# Design review: a nanobody against a Nitrosotenuis DUF4258 protein

The target was a DUF4258 domain-containing protein from Nitrosotenuis, possibly one domain of it: MGSSLGSTQPNRLRVIFTDHARSRAVDRGIDENEIVRIVNNPIEEIFDQKNSNFKCYGQAMDYYIKQTRYLMIVHSGKFNNSVKIITSMWIDPQGLQFYGFNKI

The starting binder was a nanobody, numbered sequentially rather than by an antibody scheme: QVQLQESGGGLVQAGGSLRLSCAASERTFRLPAMGWFRQAPGREREFLAQIRRKDGKTYYAESVKDRTTISRDNAKNTVYLEMNNLNADDTGIYFCAASPVLDSDDPEDYHYWGQGTQVTVSS

Structure prediction before any mutation:
Amino acid sequence: MGSSLGSTQPNRLRVIFTDHARSRAVDRGIDENEIVRIVNNPIEEIFDQKNSNFKCYGQAMDYYIKQTRYLMIVHSGKFNNSVKIITSMWIDPQGLQFYGFNKI
Amino acid sequence: QVQLQESGGGLVQAGGSLRLSCAASERTFRLPAMGWFRQAPGREREFLAQIRRKDGKTYYAESVKDRTTISRDNAKNTVYLEMNNLNADDTGIYFCAASPVLDSDDPEDYHYWGQGTQVTVSS
């Protein structure tokens, strides 16, 4: 594939997974591509001052139960055009409310 | 103020059964999931079972699923753990826990914990 229209000036967020974050996604049946999509365009994102990290969420397909569910992502925040994924989990609206999300 | 309180532990004969109770505060009992863990001396906490508030669906660790039942009584704000056919490997401290996260066997996803109740299985 040759250069794209944005190859001279890419502004794409680099999403970094640790081994732990990958292992959690596999164990929970979470597609890493959905994590990337959601962290780039979440429904809502909040800062967790206690843990100095960010939480965001979006909708993703759970292929094991064949239903769309909320997927919450804990990440480092965007730094030097990158973000590190700490963990991800399936969650429901009440769990989102527990974490302080408002757009549910 | 106590959010979760386990009871029902003690000495049990091998081959016997246990029934543990976990009384929860109203706010804690309303969280999406309640679960049970245990910890043997020198080992990490081990997930046993989870029950969802909304639909009552249960999720069990494979190692204990054949002999373990988690249930909840919404009128008493109480969650129960029953385990049959006990052996020495079942000795440990049993913890009740509550989580905003569904379908999780990870202790780090559980935000409220009881103090634990000791279960000792004698041979």
């Amino acid at each position: 594939m040759g250069s794209s229209l944005g190859s001279t000036q890419p502004n794409r967020l680099r999403v970094i997974f640790t081994d732990h974050a990958r292992s959690r996604a596999v164990d929970r049946g979470i597609d890493e591509n959905e994590i990337v999509r959601i962290v780039n365009n979440p429904i809502e994102e909040i800062f967790d001052q206690k843990n100095s990290n960010f939480k965001c969420y979006g909708q993703a397909m759970d292929y094991y139960i064949k239903q769309t569910r909320y997927l919450m992502i804990v990440h480092s925040g965007k730094f030097n055009n990158s973000v590190k994924i700490i963990t991800s989990m399936w969650i429901d609206p009440q769990g989102l409310q527990f974490y302080g999300f408002n757009k549910i | 103020q106590v959010q979760l309180q386990e009871s029902g532990g003690g000495l049990v004969q091998a081959g016997g059964s246990l029934r543990l109770s976990c009384a929860a505060s109203e706010r804690t009992f309303r969280l999406p999931a309640m679960g049970w863990f245990r910890q043997a001396p020198g080992r990490e906490r081990e997930f046993l079972a989870q029950i969802r508030r909304k639909d009552g669906k249960t999720y069990y660790a494979e190692s204990v699923k054949d002999r373990t039942t988690i249930s909840r009584d919404n009128a008493k704000n109480t969650v129960y753990l029953e385990m049959n056919n006990l052996n020495a490997d079942d000795t440990g401290i049993y913890f009740c826990a509550a989580s905003p996260v569904l379908d999780s066997d990870d202790p780090e996803d559980y935000h409220y914990w009881g103090q634990g109740t000791q279960v000792t299985v004698s041979s």

The target site included helical residues (Arg24, Arg28, Gln94, Gly95, Phe98, Tyr99), strand residues (Arg69, Met89, Trp90) and loop residues (Lys50, Ile91, Asp92). All structures and outcomes here were computed, not measured in a laboratory. Each variant was built on the current lead and compared with it, beginning with the starting nanobody, which had no reliable modelled pose.

## Glutamate in place of His111

With this CDR3 mutation, the nanobody was expected to bind more avidly, and it became the lead. A defined pose emerged: Glu111 touched the target's Phe98 and Tyr99, hydrogen-bonded to Tyr99, and formed a salt bridge and backbone hydrogen bond with Lys50. These probably outweighed repulsion from the target's nearby Asp48.

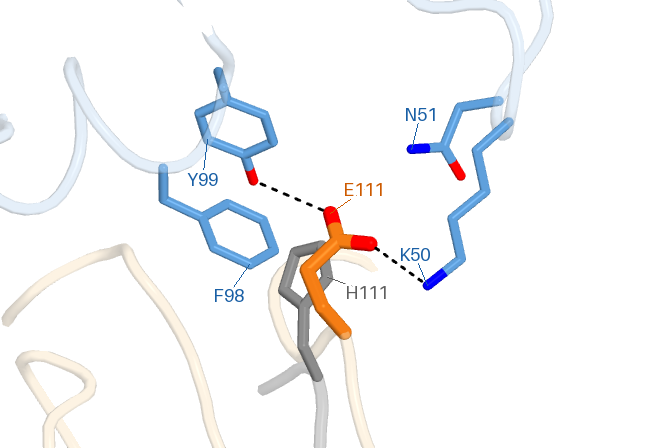
Glutamate (orange) in place of His111 (gray), with target Lys50, Phe98 and Tyr99 (blue). The close-ups each come from a single predicted structure, whose polar contacts are dashed; some don't hold up in repeat predictions, and the text doesn't count them.

## Asparagine in place of Pro100

This CDR3 mutation made a far poorer predicted binder, with no dependable pose. Proline had rested against the target's Gly95, Phe98 and Tyr99, a nonpolar patch that likely suited its rigid ring better than a polar amide.

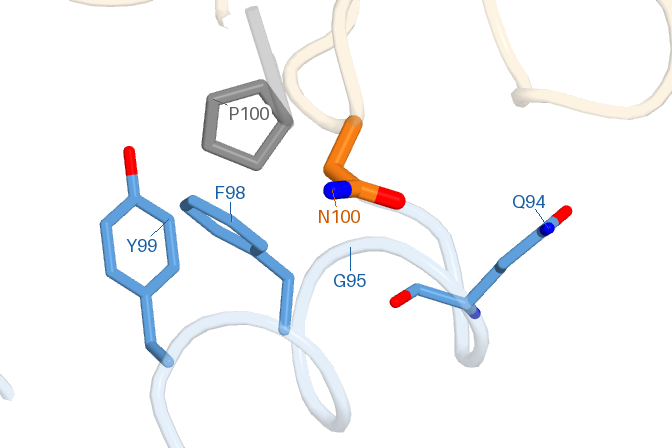
Asparagine in place of Pro100, with target Gly95, Phe98 and Tyr99.

## Tyrosine in place of Leu102

Predicted binding deteriorated with tyrosine at this CDR3 position. Leucine had touched the target's Asp92, whereas the variant could not be placed reliably. The aromatic ring may have been too bulky.

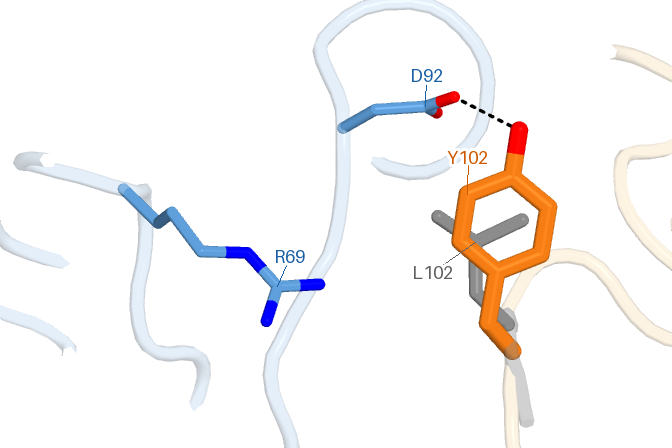
Tyrosine in place of Leu102, with target Arg69 and Asp92.

## Asparagine in place of Arg30

This CDR1 variant outperformed the lead in predicted binding and replaced it. Arginine had only grazed the target's Gln94, while Asn30 made a backbone hydrogen bond to it. The binder's Val101 gained contact with target Tyr99, and Leu102 with target Trp90 and Ile91, although Glu111 lost its packing against Tyr99.

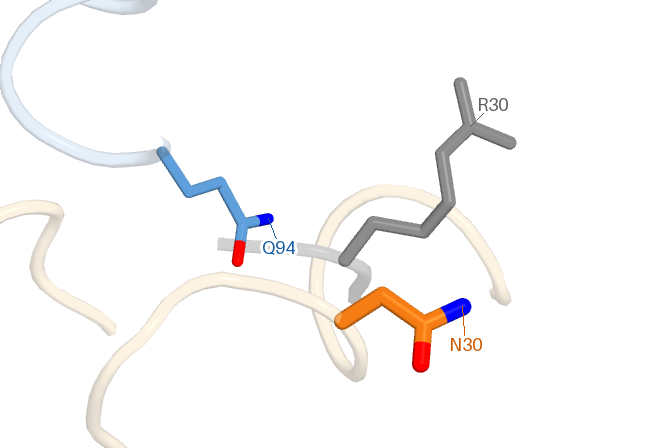
Asparagine in place of Arg30, with target Gln94.

## Tyrosine in place of Ser104

The sequence with this CDR3 mutation bound far more loosely in the model, and its pose became uncertain. Serine had hydrogen-bonded to the target's Arg28, where a large ring probably lacked room.

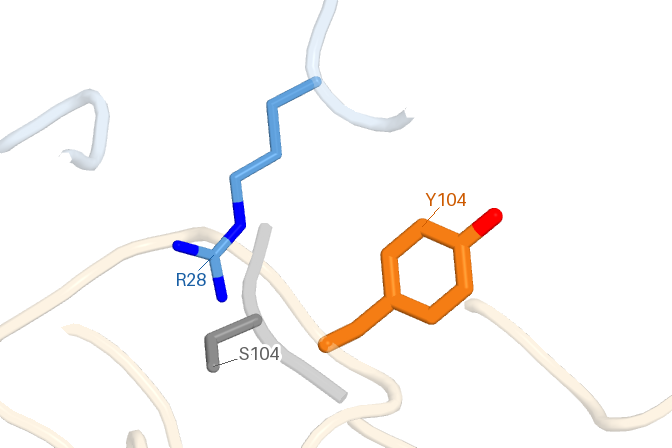
Tyrosine in place of Ser104, with target Arg28.

## Arginine in place of Asp103

The nanobody with this CDR3 mutation was expected to bind far less avidly. Aspartate had formed a salt bridge with the target's Arg69. Reversing the charge presumably turned attraction into repulsion, and no reliable pose remained.

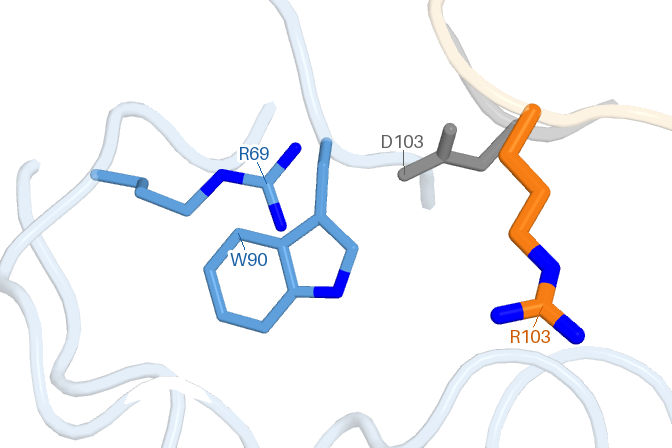
Arginine in place of Asp103, with target Arg69 and Trp90.

## Phenylalanine in place of Arg53

This CDR2 mutation gave a roughly equivalent predicted binder and was not kept. Arginine had only brushed the target's Gln94, and phenylalanine found no steady partner. CDR3 gained some packing contacts and lost others, with little apparent net effect.

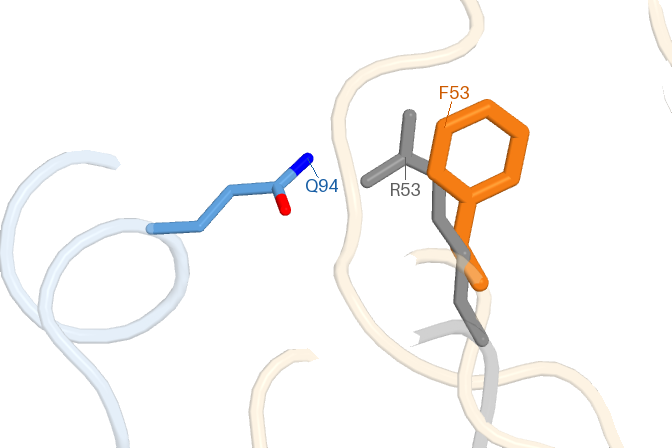
Phenylalanine in place of Arg53, with target Gln94.

## Glutamate in place of Asp103

Predicted binding improved, and this mutation was carried forward. Both acids paired with the target's Arg69, and glutamate's extra methylene may have allowed better geometry. The contacts alone did not explain the gain, since the binder's Val101 and Leu102 lost packing against target Ile91 and Trp90, respectively.

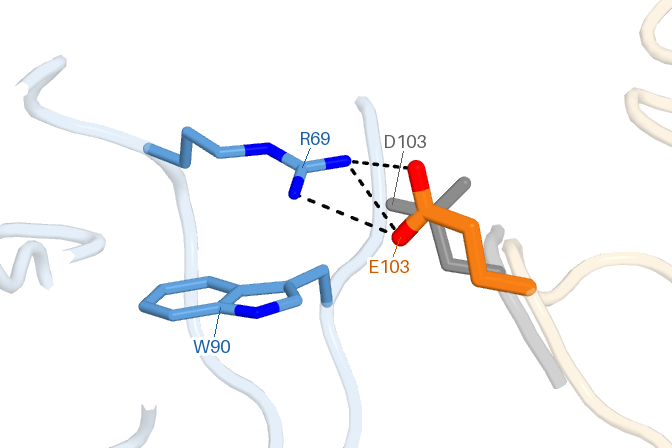
Glutamate in place of Asp103, with target Arg69 and Trp90.

## Leucine in place of Pro32

This CDR1 variant underperformed the current lead in predicted binding. Proline had lain against the target's Gln94, whereas leucine touched Phe98. The binder's Asn30 and Arg53 lost their hydrogen bonds to Gln94, which perhaps cost more than was recovered by new contacts, including a salt bridge from Glu111 to target Lys50.

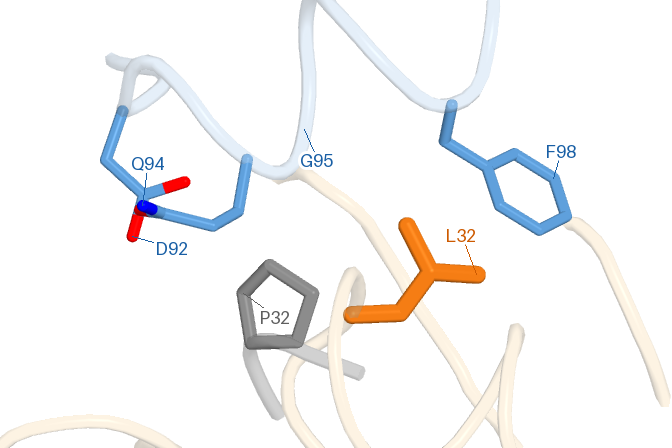
Leucine in place of Pro32, with target Gln94 and Phe98.

## Glutamate in place of Leu31

With this CDR1 mutation, modelled binding was far looser and the pose uncertain. Leucine had packed against the target's Phe98, and burying a carboxylate against that ring was probably costly.

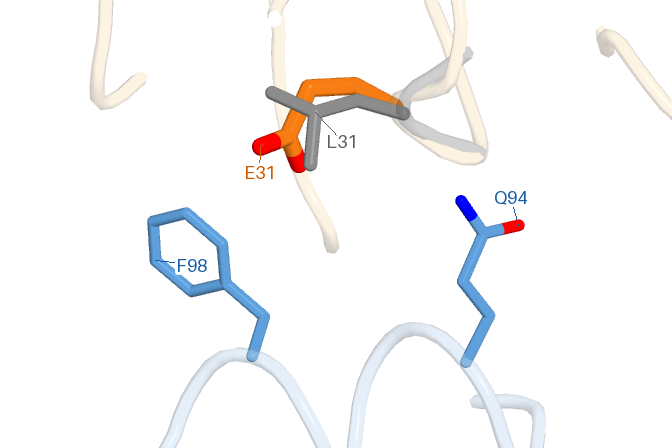
Glutamate in place of Leu31, overlaid on the earlier pose, with target Gln94 and Phe98.

## Leucine in place of Asp109

This CDR3 variant was expected to bind far less avidly and had no dependable pose. Aspartate had formed a salt bridge with the target's Arg28, which leucine could not supply. The charge appeared essential here.

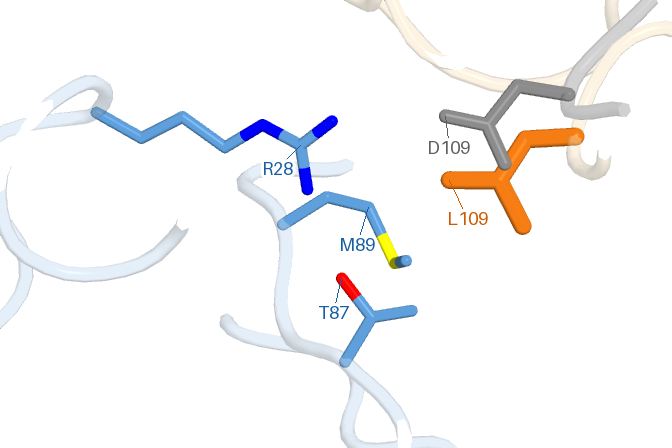
Leucine in place of Asp109, with target Arg28 and Met89.

## Leucine in place of Val101

This CDR3 mutation made a much poorer predicted binder. Leucine kept valine's contacts with the target's Met89 and Tyr99 and added Ile91. However, the binder's Leu102 lost its backbone hydrogen bond to target Trp90 and its packing against Ile91, and Glu111 lost its hydrogen bond to Tyr99. The larger side chain may have displaced its neighbors.

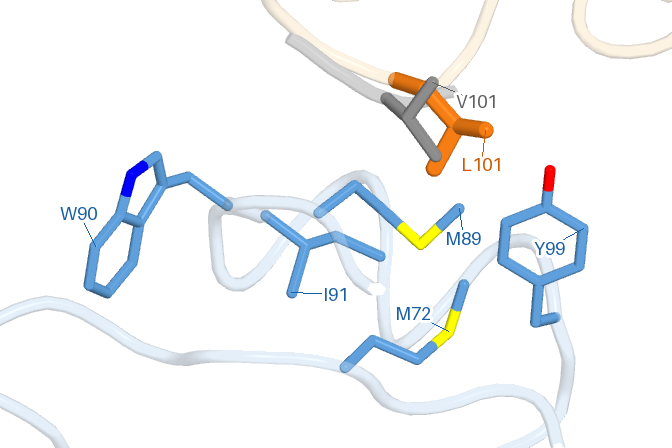
Leucine in place of Val101, with target Met89, Ile91 and Tyr99.

## Glutamate in place of Asp109

Predicted binding improved, making this variant the lead. Glutamate preserved the salt bridge to the target's Arg28 and also packed against Met89. Its longer chain apparently added nonpolar contact while keeping the charge that leucine had lacked.

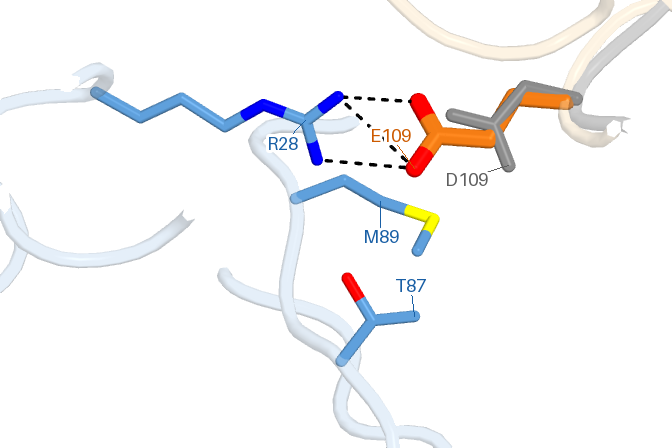
Glutamate in place of Asp109, with target Arg28 and Met89.

## Tyrosine in place of Ser104, on a later lead

The variant fell far short of the current lead in predicted binding, again without a reliable pose. Serine by then only grazed the target's Arg28, so crowding seemed a likelier cause than a lost hydrogen bond.

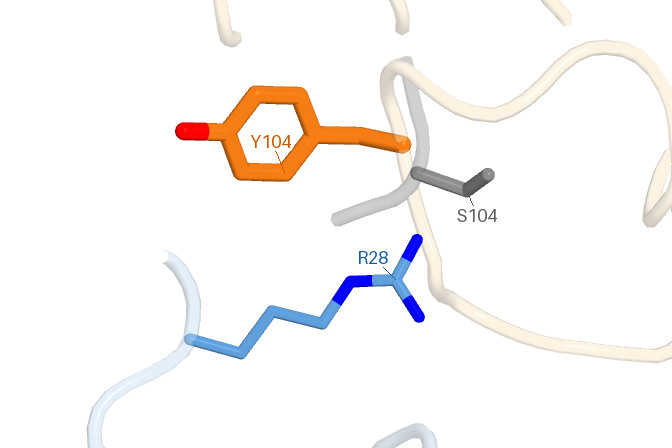
Tyrosine in place of Ser104, overlaid on the earlier pose, with target Arg28.

## Arginine in place of Asn30

This reversion bound about as tightly in the model, and asparagine stayed. Both residues made the backbone hydrogen bond to the target's Gln94, suggesting that asparagine's earlier advantage had depended on the rest of the sequence.

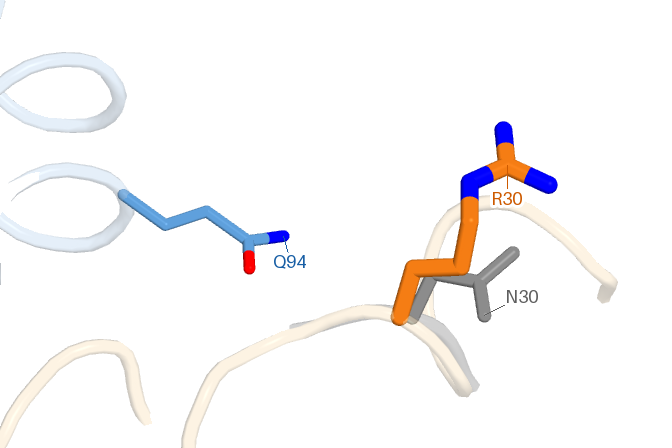
Arginine in place of Asn30, with target Gln94.

## Proline in place of Leu102

The nanobody with proline was expected to bind more avidly and became the lead. Proline kept contact with the target's Ile91 but lost Asp92 and the backbone hydrogen bond to Trp90, and two packing contacts elsewhere disappeared. The contacts did not explain the gain, though proline may have stiffened CDR3 in a favorable shape.

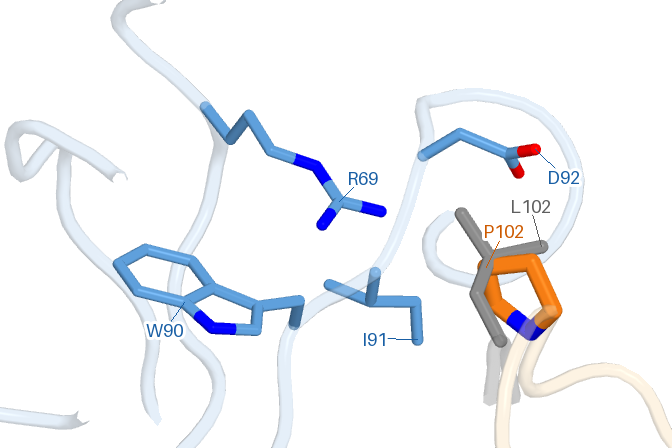
Proline in place of Leu102, with target Trp90, Ile91 and Asp92.

## Aspartate in place of Glu103

This reversion made a far poorer predicted binder. The salt bridge to the target's Arg69 survived, but the binder's Pro102 lost contact with target Ile91. The shorter acid may have pulled the loop out of position, although the contacts hardly accounted for so large a drop.

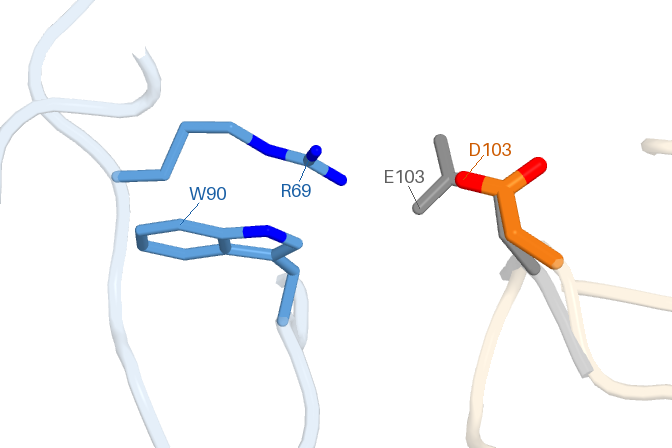
Aspartate in place of Glu103, with target Arg69 and Trp90.

## Glutamine in place of Glu111

Predicted binding deteriorated sharply. Glutamine still touched the target's Phe98 but lost the hydrogen bond to Tyr99. Since the two side chains are similar in size, the carboxylate probably mattered, being a stronger acceptor for the tyrosine hydroxyl.

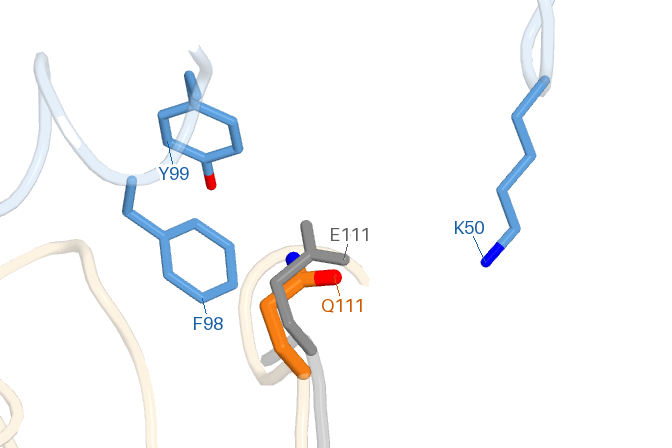
Glutamine in place of Glu111, with target Lys50, Phe98 and Tyr99.

## Glycine in place of Asp106

This CDR3 variant trailed the current lead by a wide margin in predicted binding. Aspartate had packed and formed a salt bridge with the target's Arg24, while glycine made no steady contact. The pose shifted and, despite new contacts elsewhere, the binder's Asn30 and Pro32 left target Gln94, suggesting that Asp106 had anchored the orientation.

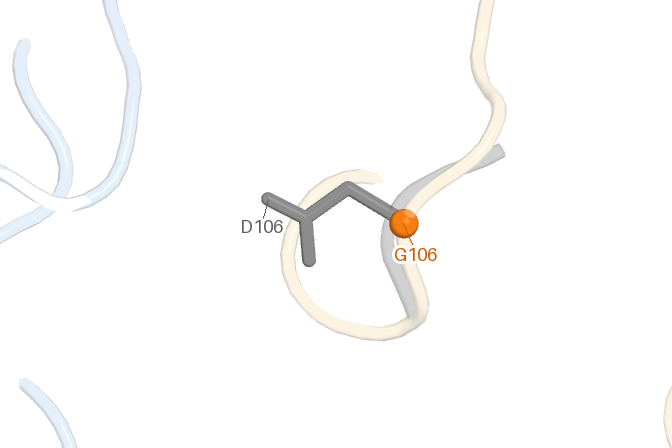
Glycine in place of Asp106, with the old binder overlaid on the new pose and no target residue close enough to draw.

## The final design and the target's preferences

The best design carried Asn30, Pro102, Glu103, Glu109 and Glu111, with a confidently modelled interface and far better predicted binding than the start: QVQLQESGGGLVQAGGSLRLSCAASERTFNLPAMGWFRQAPGREREFLAQIRRKDGKTYYAESVKDRTTISRDNAKNTVYLEMNNLNADDTGIYFCAASPVPESDDPEEYEYWGQGTQVTVSS

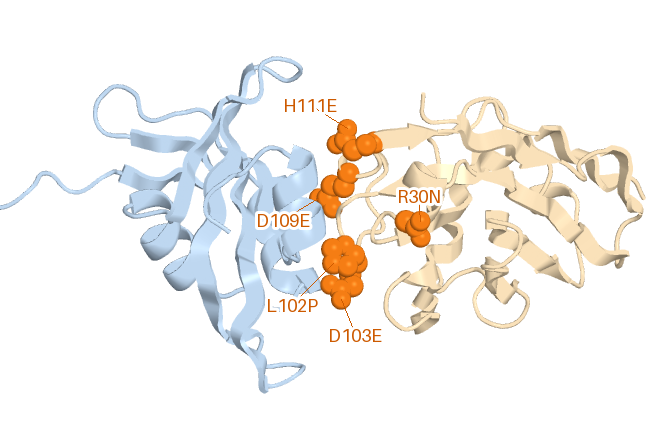
The final complex, with the target pale blue, the binder pale orange and mutated side chains as orange spheres.

The predictions favored an acidic CDR3 facing the target's arginines: Glu103 with Arg69, Glu109 with Arg28, and Asp106 with Arg24, alongside the untested Asp105. Glutamate was preferred to aspartate at binder positions 103 and 109, and to histidine or glutamine at 111, where it hydrogen-bonded to target Tyr99.

They also favored modestly sized nonpolar side chains on the target's hydrophobic patch: Leu31 and Pro100 against Phe98, Val101 against Met89, and Pro102 against Ile91. Beside target Gln94, proline was preferred to leucine at binder position 32, while positions 30 and 53 were more tolerant.

The changes to avoid, by these predictions, were removing or reversing the tested CDR3 negative charges, putting polar side chains at binder positions 31 or 100, and adding bulk at 101, 102 or 104.